# A nanobody against immunity protein 8

The target is immunity protein 8 of a polymorphic toxin system from Burkholderiaceae, possibly just one domain of it.

Target sequence: MKAEIKSLHSLQLEDRLINYQPDDVSNFGTWIRAHIGPQGEAGSEAFDIEVCTPDWLKSQCAIEGPMWGRHMLIVEAYDYEAIKAVIERYVATCHGDDWAVIAAKLSRMGAWEFEDYQGR

Starting nanobody: EVQLVESGGGLVEAGGSLRLSCVASGLTFLLQAMAWFRQVPGQEREFVSHIWRSGVEIYYADSVKGRFTISRDNAKNAMYLQMNELKPDDTAVYYCAASRRPLPYAMWRRANLFWGQGTQVTVSS

Backbone model:
């Protein structure tokens, strides 16, 4: 079983990521929602990635103090196609016998909507 | 520095309603997201709902969806939780939390947050 990106969204716009543009491509931080599911099947689960730049992180650390770097994709500048390609490349390495195995691997990249969820 | 003060808790019969308030003071322009949590003694704090400052994202835990409504008034630096159709299982201390950054719901448990002191909600059968 392999994973496939079904769509990418901007949490700030509540729309497709392709429509998002930061005010400053070299100084931004924003959450992206990746809908990822089994290749060739309907359905997906959400994995959230904070895409940001070093200058933005420096500013955030100055305000908040130390920050854990979980689920971050650090880039020099905002470029939709470059960001999409990096996410696609990682997702392509996530394979396993069932979805639970794949979702656990994907949760290393993005904050999984069912992370730490107990029971259904 | 930011301070959060909850109010509006109390005792109510099952099926009833309460409205919680959280008022922020201090450097409130730093707050980009606010949330409600609740805690039953001996359990971890449970995420209830969040609202971003921009109004772009609102989220509810499955256990409260359709019964609770979160809102905010940025002019008053306040957040509200309207709780309808209350159940005994909703009995808890309700906490206001706030973040300098917009957060997806999965990240609230792991973020550096400002916290209120809590307000008790008790739902009798």
């Amino acid at each position: 079983m392999k994973a496939e990106i079904k769509s990418l969204h901007s949490l700030q716009l509540e729309d497709r990521l392709i429509n998002y543009q930061p005010d400053d491509v070299s100084n931004f931080g924003t959450w992206i929602r990746a809908h990822i599911g089994p290749q060739g099947e309907a359905g997906s689960e959400a994995f959230d990635i904070e895409v940001c730049t070093p200058d933005w992180l420096k500013s955030q650390c100055a305000i908040e103090g130390p920050m854990w770097g979980r689920h971050m994709l650090i880039v020099e500048a905002y470029d939709y196609e470059a960001i999409k390609a990096v996410i696609e490349r990682y997702v392509a390495t996530c394979h396993g016998d069932d979805w639970a195995v794949i979702a656990a691997k994907l949760s290393r990249m993005g904050a999984w909507e069912f992370e730490d969820y107990q029971g259904r | 520095e930011v301070q959060l003060v909850e109010s509006g808790g109390g005792l109510v019969e099952a099926g009833g309603s309460l409205r919680l308030s959280c008022v922020a003071s201090g450097l409130t322009f730093l707050l980009q997201a606010m949330a409600w949590f609740r805690q039953v003694p001996g359990q971890e704090r449970e995420f209830v709902s969040h609202i971003w400052r921009s109004g772009v994202e609102i989220y509810y835990a499955d256990s409260v969806k359709g019964r609770f409504t979160i809102s905010r008034d940025n002019a008053k630096n306040a957040m509200y939780l309207q709780m309808n159709e209350l159940k005994p299982d909703d009995t808890a201390v309700y906490y206001c939390a706030a973040s300098r950054r917009p957060l997806p719901y999965a990240m609230w448990r792991r973020a550096n947050l400002f916290w209120g002191q809590g307000t008790q909600v008790t739902v009798s059968s």

The site spans strand residues W31, R33, D48 and E50, a helix carrying Q60, I63 and E64, and loops around L11–E14, G65–H71 and E113–Y117. Our binder faces it with CDR2 and CDR3. Numbering is sequential along each chain rather than by an antibody scheme, and every mutation is on the binder.

All the structures and binding effects here are computed, not measured. Each round mutates the working design, the best so far, and is compared with it.

## CDR2 and CDR3 against the target's loops

Round 1 makes V56→E/Y105→S, and the nanobody is predicted to bind more weakly. V56 in CDR2 lies against target E14, while Y105 in CDR3 rests on target E113 and hydrogen-bonds to its backbone. The variant has no reliable pose. An acid beside an acid could hurt, as could the loss of the ring, and we keep the starting design.

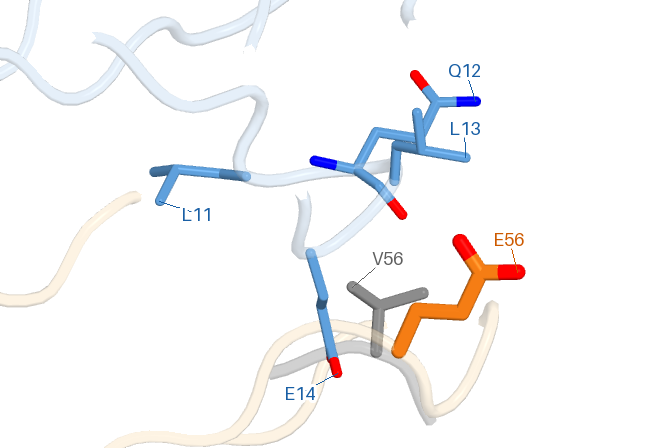
V56→E beside target L11, Q12, L13 and E14, with the old side chain gray, the new one orange and target residues blue. In every panel, a dashed line is a polar contact in that particular model; a bond that most other predictions lack is treated as absent in the text.

With Y59→R/P102→A/R110→F in round 2, the modelled interface improves. Position 59 in CDR2, previously without a stable partner, now hydrogen-bonds to the backbone of target E113. In CDR3, A102 keeps proline's backbone hydrogen bond to target W31. R110 paired with target E115 but sat close to the like charge of target R70; F110 gives up the salt bridge and lies against target W68 and R70, plausibly relieving that repulsion. Binder N112 also gains a hydrogen bond to the backbone of target E64. We cannot divide the credit, and all three mutations enter the working design.

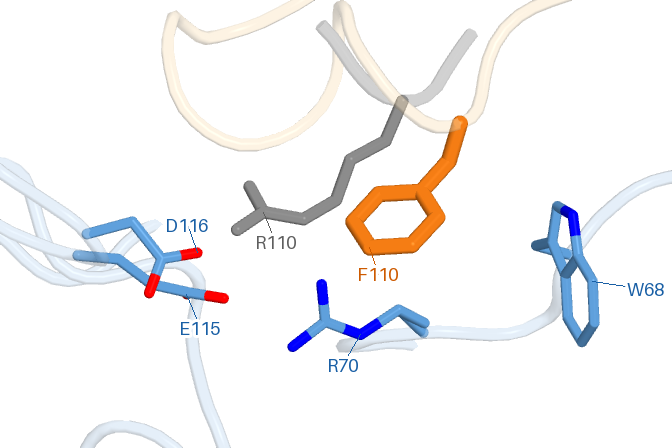
R110→F among target W68, R70, E115 and D116.

## CDR3 along the helix

Round 3 is R100→F alone, and it is favored by the calculation. This CDR3 arginine leaned on target E64 without forming a salt bridge. Phenylalanine covers both I63 and E64 on the target helix, and its backbone hydrogen-bonds to target Q60. The spot seems to reward a flat, nonpolar surface more than a positive charge. F100 is carried forward.

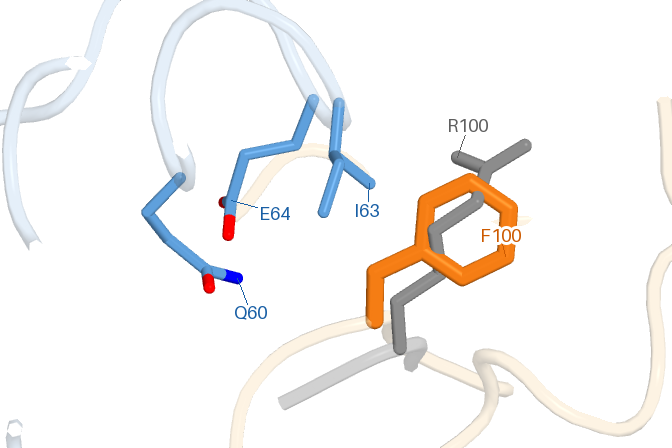
R100→F against target Q60, I63 and E64.

F100→W, in round 4, underperforms in silico. Tryptophan still covers target I63 and E64, but the backbone hydrogen bond to target Q60 is gone. Perhaps the larger ring displaces the loop. Phenylalanine stays.

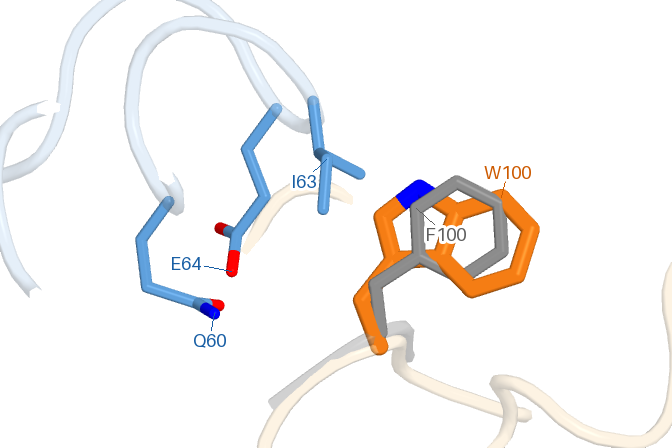
F100→W beside target Q60, I63 and E64.

In round 5, N112→S is predicted to be harmful. Late in CDR3, the binder's asparagine hydrogen-bonds to the backbone of target E64 and P66, where the helix gives way to a loop. Serine only grazes E64. It is polar too, but probably too short to reach, so we retain N112.

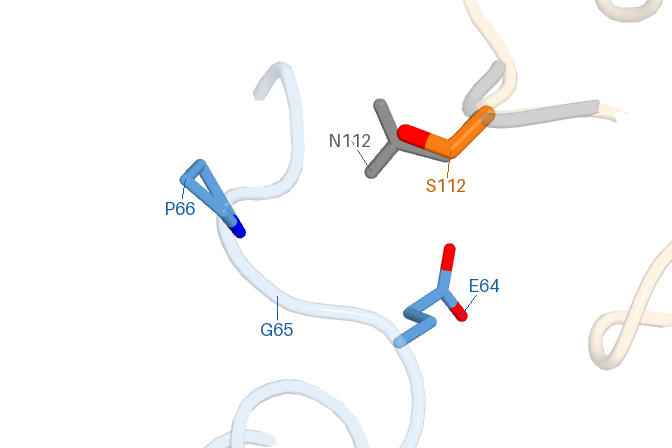
N112→S near target E64, G65 and P66.

## The rim and the strand surface

Round 6 brings F29→S/V56→L, which outperforms the working design in silico. Position 29 in CDR1 has no lasting target contact with either side chain. In CDR2, leucine extends valine's contact with target E14 to L13 as well. That extra nonpolar reach is a plausible explanation, though the mutations are never tested separately. Both are kept.

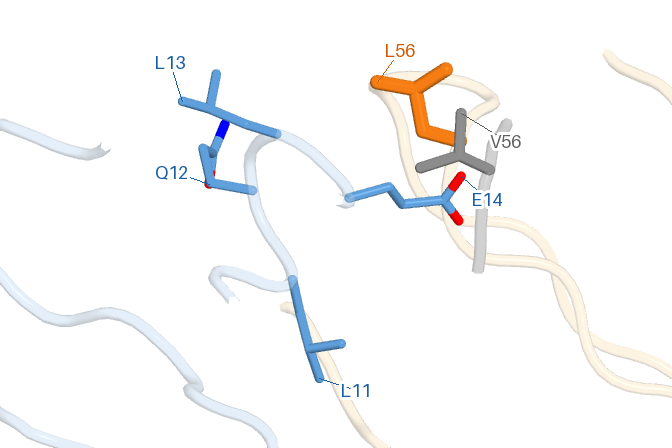
V56→L beside target L11, Q12, L13 and E14.

The modelled interface deteriorates sharply in round 7, with Y105→R/M107→R. By this stage, Y105 in CDR3 rests on target Y117, and M107 sits against target W31 and R70. The variant cannot be placed with confidence. Although the target has acids nearby, these mutations remove packing surfaces and may bring a positive charge up against R70. We keep neither.

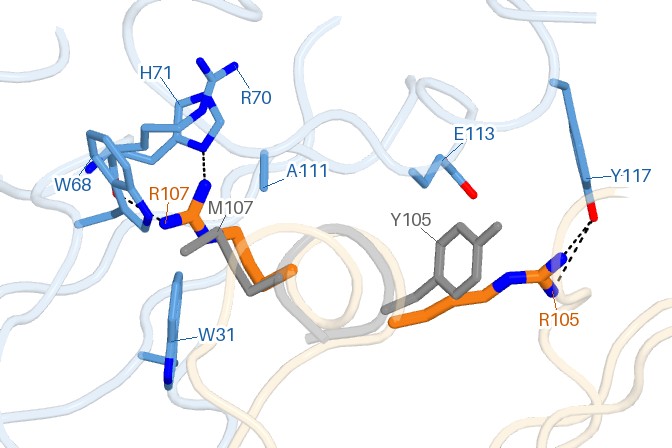
Y105→R/M107→R with target W31, R70, E113 and Y117 among the surrounding residues.

Round 8, R59→K/R101→F, is predicted to bind much more weakly. R59 in CDR2 hydrogen-bonds to the backbone of target E113. R101 in CDR3 forms a salt bridge with target E50 while lying along target E64 and M67. No dependable pose emerges for the variant. Lysine keeps the charge but has less reach, and phenylalanine cannot pair with an acid, so either could contribute. Both arginines remain.

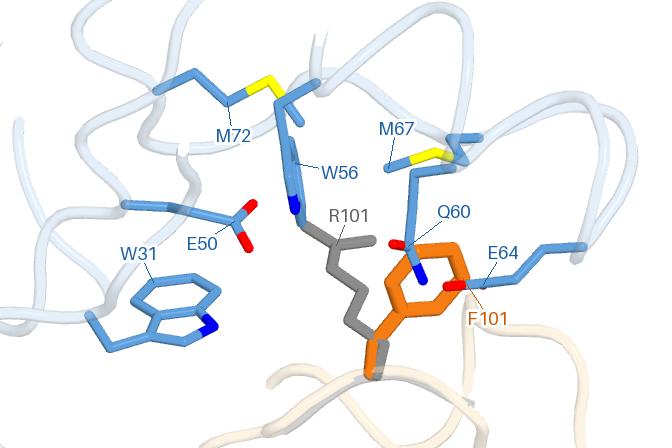
R101→F near target W31, E50, E64 and M67, with the variant laid onto the earlier design's pose.

The pair in round 9, L30→T/P104→Y, is strongly disfavored by the calculation. L30 in CDR1 only brushes target I63, whereas P104 in CDR3 nestles against target W31 and D48. The variant's placement is uncertain. Tyrosine may be too bulky here, and it also gives up proline's restraint on the loop, but we cannot exclude an effect of T30. The pair is dropped.

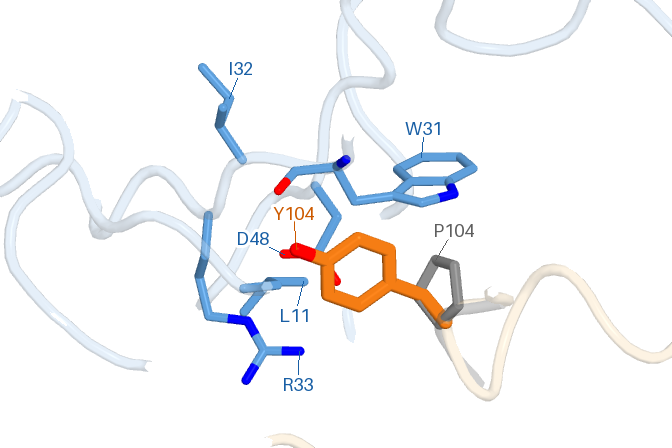
P104→Y near target L11, W31, R33 and D48, with the variant overlaid on the earlier design's pose.

Round 10 combines L30→D/L56→D/F110→G and is predicted to be very harmful. The original residues skim target I63, cover target L13 and E14, and lie against target W68 and R70, respectively. The variant yields no trustworthy pose. As in round 1, an acid at 56 would face target E14, and glycine removes the ring at 110 altogether. With nonpolar surface lost in all three CDRs, no one mutation can be blamed, and none is retained.

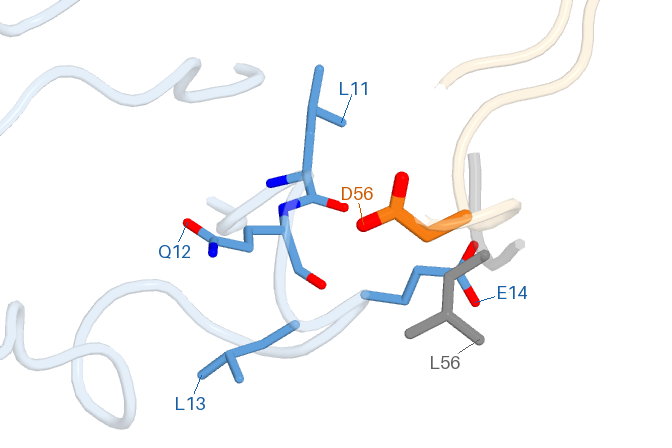
L56→D beside target L11, Q12, L13 and E14.

## CDR3 from the helix to the acidic loop

For round 11 we have F100→N/R109→H, and it underperforms badly in silico. Asparagine makes only glancing contact with target I63 and E64 and loses the backbone hydrogen bond to target Q60. Further along CDR3, R109 forms a salt bridge with target D116; histidine, shorter and mostly uncharged, finds no steady partner. Both losses probably matter, and the working design stands.

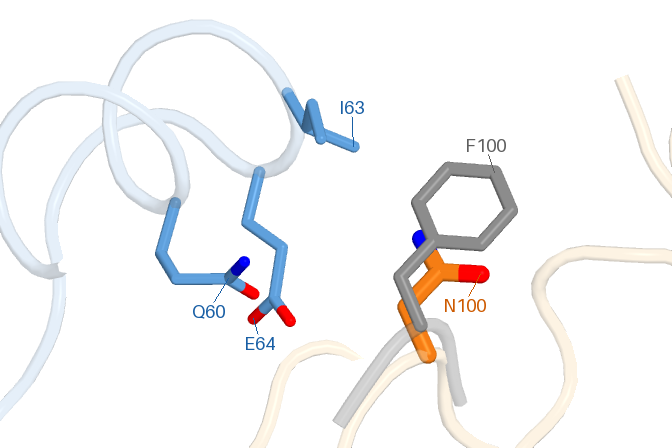
F100→N beside target Q60, I63 and E64.

With L30→R/Y105→D, round 12 is predicted to bind far more weakly. Arginine at 30 touches target I63 as lightly as leucine does. Aspartate at 105 loses tyrosine's contact with target Y117 and gains nothing, perhaps because this target loop is already acidic.

The changes spread. Binder R59 loses its bond to target E113 and comes near the like charge of target R33, F100 loses its bond to target Q60, and M107 shifts from target R70 toward target A111. This suggests a wider disturbance of the fit, and we discard the variant.

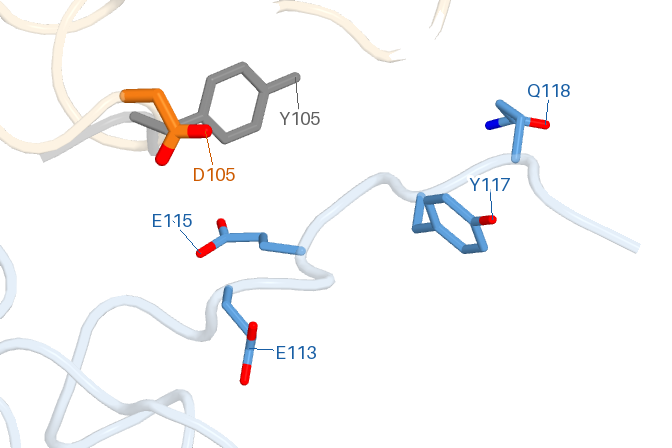
Y105→D among target E113, E115, Y117 and Q118.

Round 13 tests F100→D alone, and the modelled interface deteriorates severely. Where phenylalanine covers target I63 and E64 and bonds through its backbone to target Q60, aspartate leaves us without a credible pose. It offers little to the isoleucine and would likely repel the glutamate. F100 stays.

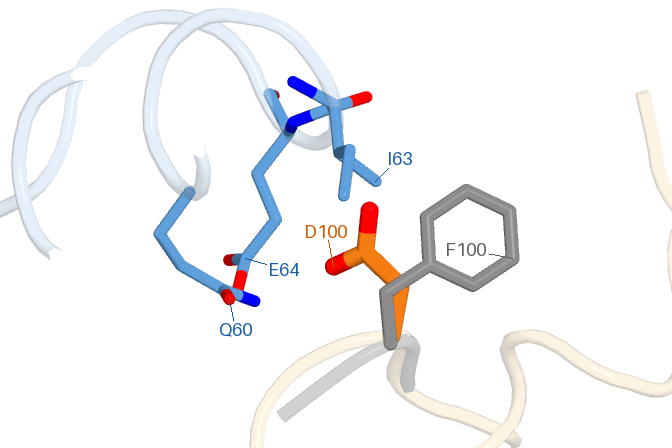
F100→D near target Q60, I63 and E64, with the variant laid onto the earlier design's pose.

R101→Y/P104→Q, in round 14, is heavily disfavored by the calculation. These CDR3 mutations replace the salt-bridge partner of target E50 and the proline resting on target W31 and D48. Again the pose is unresolved. The result echoes rounds 8 and 9, suggesting that the charge at 101, the compact ring at 104, or both, help seat the loop. Neither mutation is kept.

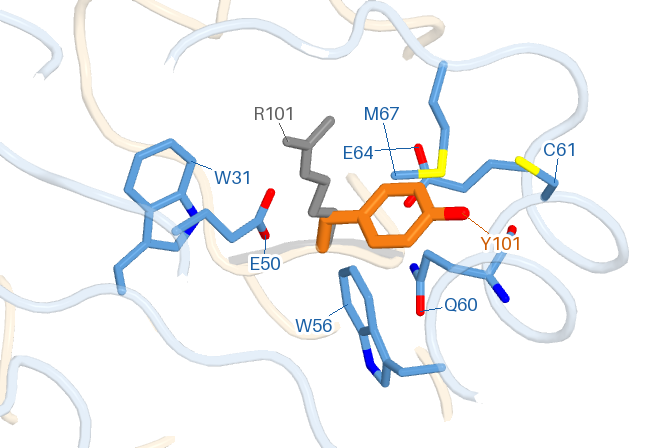
R101→Y near target W31, E50, E64 and M67, with the variant superimposed on the earlier design's pose.

## Around target R70

Round 15 introduces L56→T/A106→I/M107→R, a set predicted to be highly harmful. In the working design, L56 covers target L13 and E14, A106 in CDR3 sits against target E115, and M107 meets target W31 and R70. The variant has no convincing placement. Threonine offers less nonpolar surface, isoleucine may crowd the space alanine fills, and arginine may repel R70. These remain guesses, and we set all three aside.

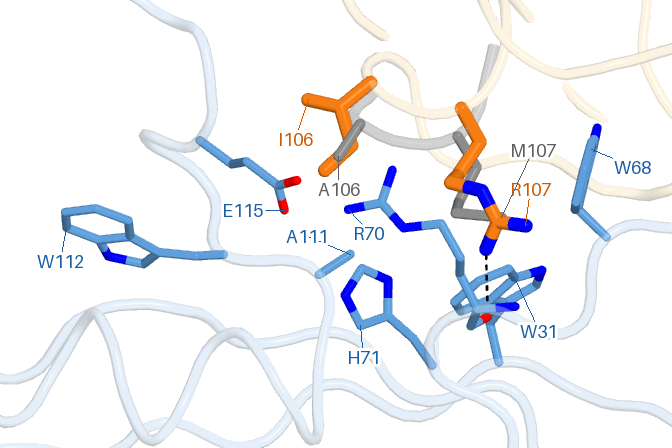
A106→I/M107→R near target W31, W68, R70 and E115.

In round 16, M107→R/R109→E/F110→L underperforms by a wide margin in silico. This time we can inspect R107: it leaves target W31 and forms a salt bridge with target E115, but lies close to the positive charge of target R70. Reversing the charge at 109 removes the salt bridge with target D116. L110 preserves contact with target W68 and R70, while binder R59 loses its bond to target E113. The new salt bridge evidently cannot offset the other changes, and the working design is unchanged.

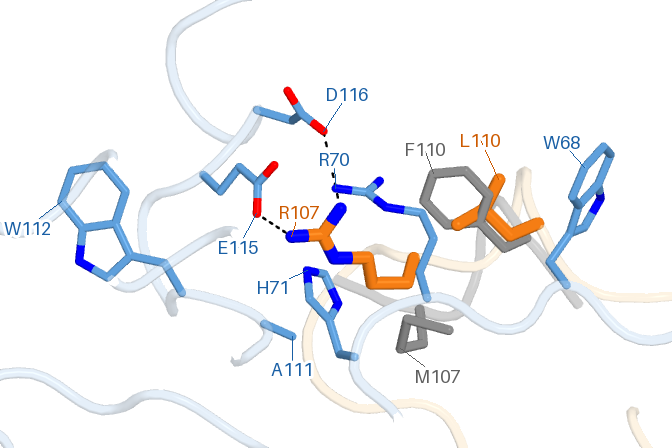
M107→R/F110→L among target W68, R70, E115 and D116.

## In and beside the contact surface

Round 17 makes I58→T/A111→G, and the nanobody is predicted to bind more tightly. Neither binder position, 58 in CDR2 or 111 in CDR3, holds a steady target contact before or after. Elsewhere, binder W52 and S54 gain contact with target Q12, and binder N112 adds a hydrogen bond to target E64. The loops may settle differently, but direct contacts do not explain why. Both mutations are carried forward.

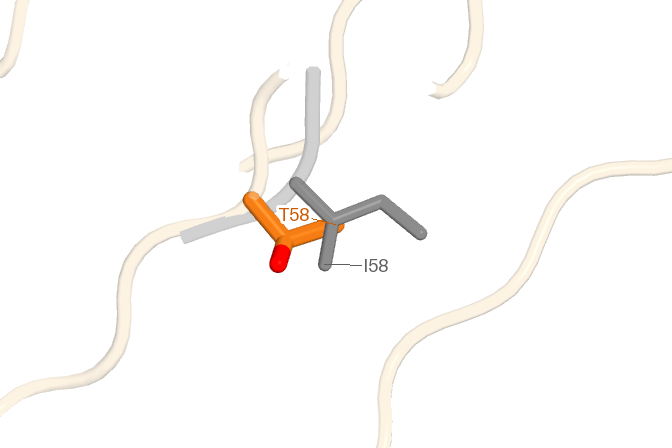
I58→T, with no target residue close enough to be drawn.

Y105→M, alone in round 18, is disfavored by the calculation. Tyrosine rests on target Y117, whereas methionine merely brushes target E113. Binder R59 again loses its bond to the E113 backbone and approaches target R33. A flexible nonpolar chain seems a poor substitute for the aromatic ring, which may also help hold R59 in place. We keep Y105.

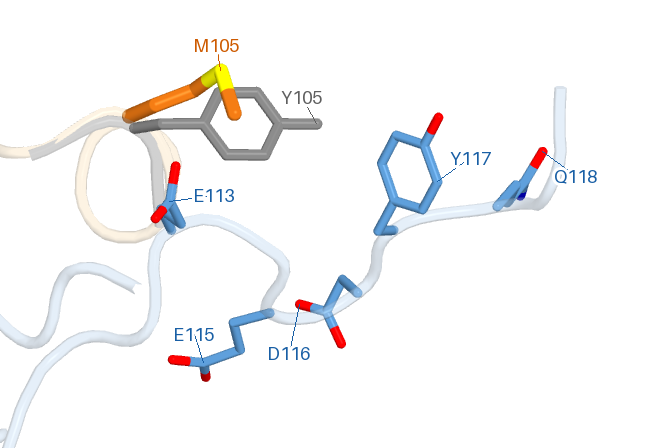
Y105→M among target E113, E115, D116 and Y117.

## The whole interface

The best design is the one from round 17, carrying F29→S/V56→L/I58→T/Y59→R/R100→F/P102→A/R110→F/A111→G. It far outperforms the start in silico, and its interface is modelled with confidence.

Final nanobody: EVQLVESGGGLVEAGGSLRLSCVASGLTSLLQAMAWFRQVPGQEREFVSHIWRSGLETRYADSVKGRFTISRDNAKNAMYLQMNELKPDDTAVYYCAASFRALPYAMWRFGNLFWGQGTQVTVSS

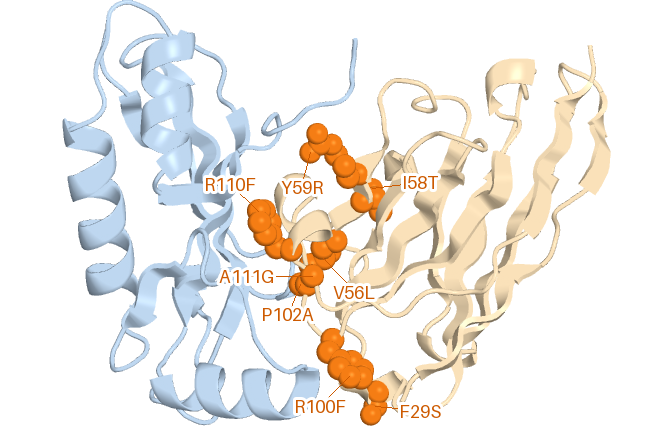
The final complex, with the target pale blue, the binder pale orange and side chains that differ from the start as orange spheres.

So what does this target want? The clearest preferences come from single mutations in CDR3. The predictions favor phenylalanine at 100 over target I63 and E64, ahead of arginine, tryptophan or aspartate. They favor tyrosine at 105 against target Y117, and asparagine at 112, long enough to bond to the backbone of target E64 and P66.

The remaining evidence comes from combined mutations and modelled contacts, so it is less certain. It favors a compact proline at 104 and methionine at 107 on target W31, a nonpolar side chain such as phenylalanine at 110 against target W68 and R70, and leucine at 56 along the target's L11–E14 loop, beside binder W52. Charges fit where they have specific partners: binder R101 with target E50, R109 with target D116, and E57 with target R33. Binder R59 reaches the backbone of target E113.

The predictions disfavor acids facing target E14, E64 or the E113–D116 stretch, positive charge beside target R70, and small polar residues in place of the rings at 100 and 105. Across this acid-rich site, they favor well-fitted nonpolar surfaces, with arginine kept where it has a partner and no like charge alongside.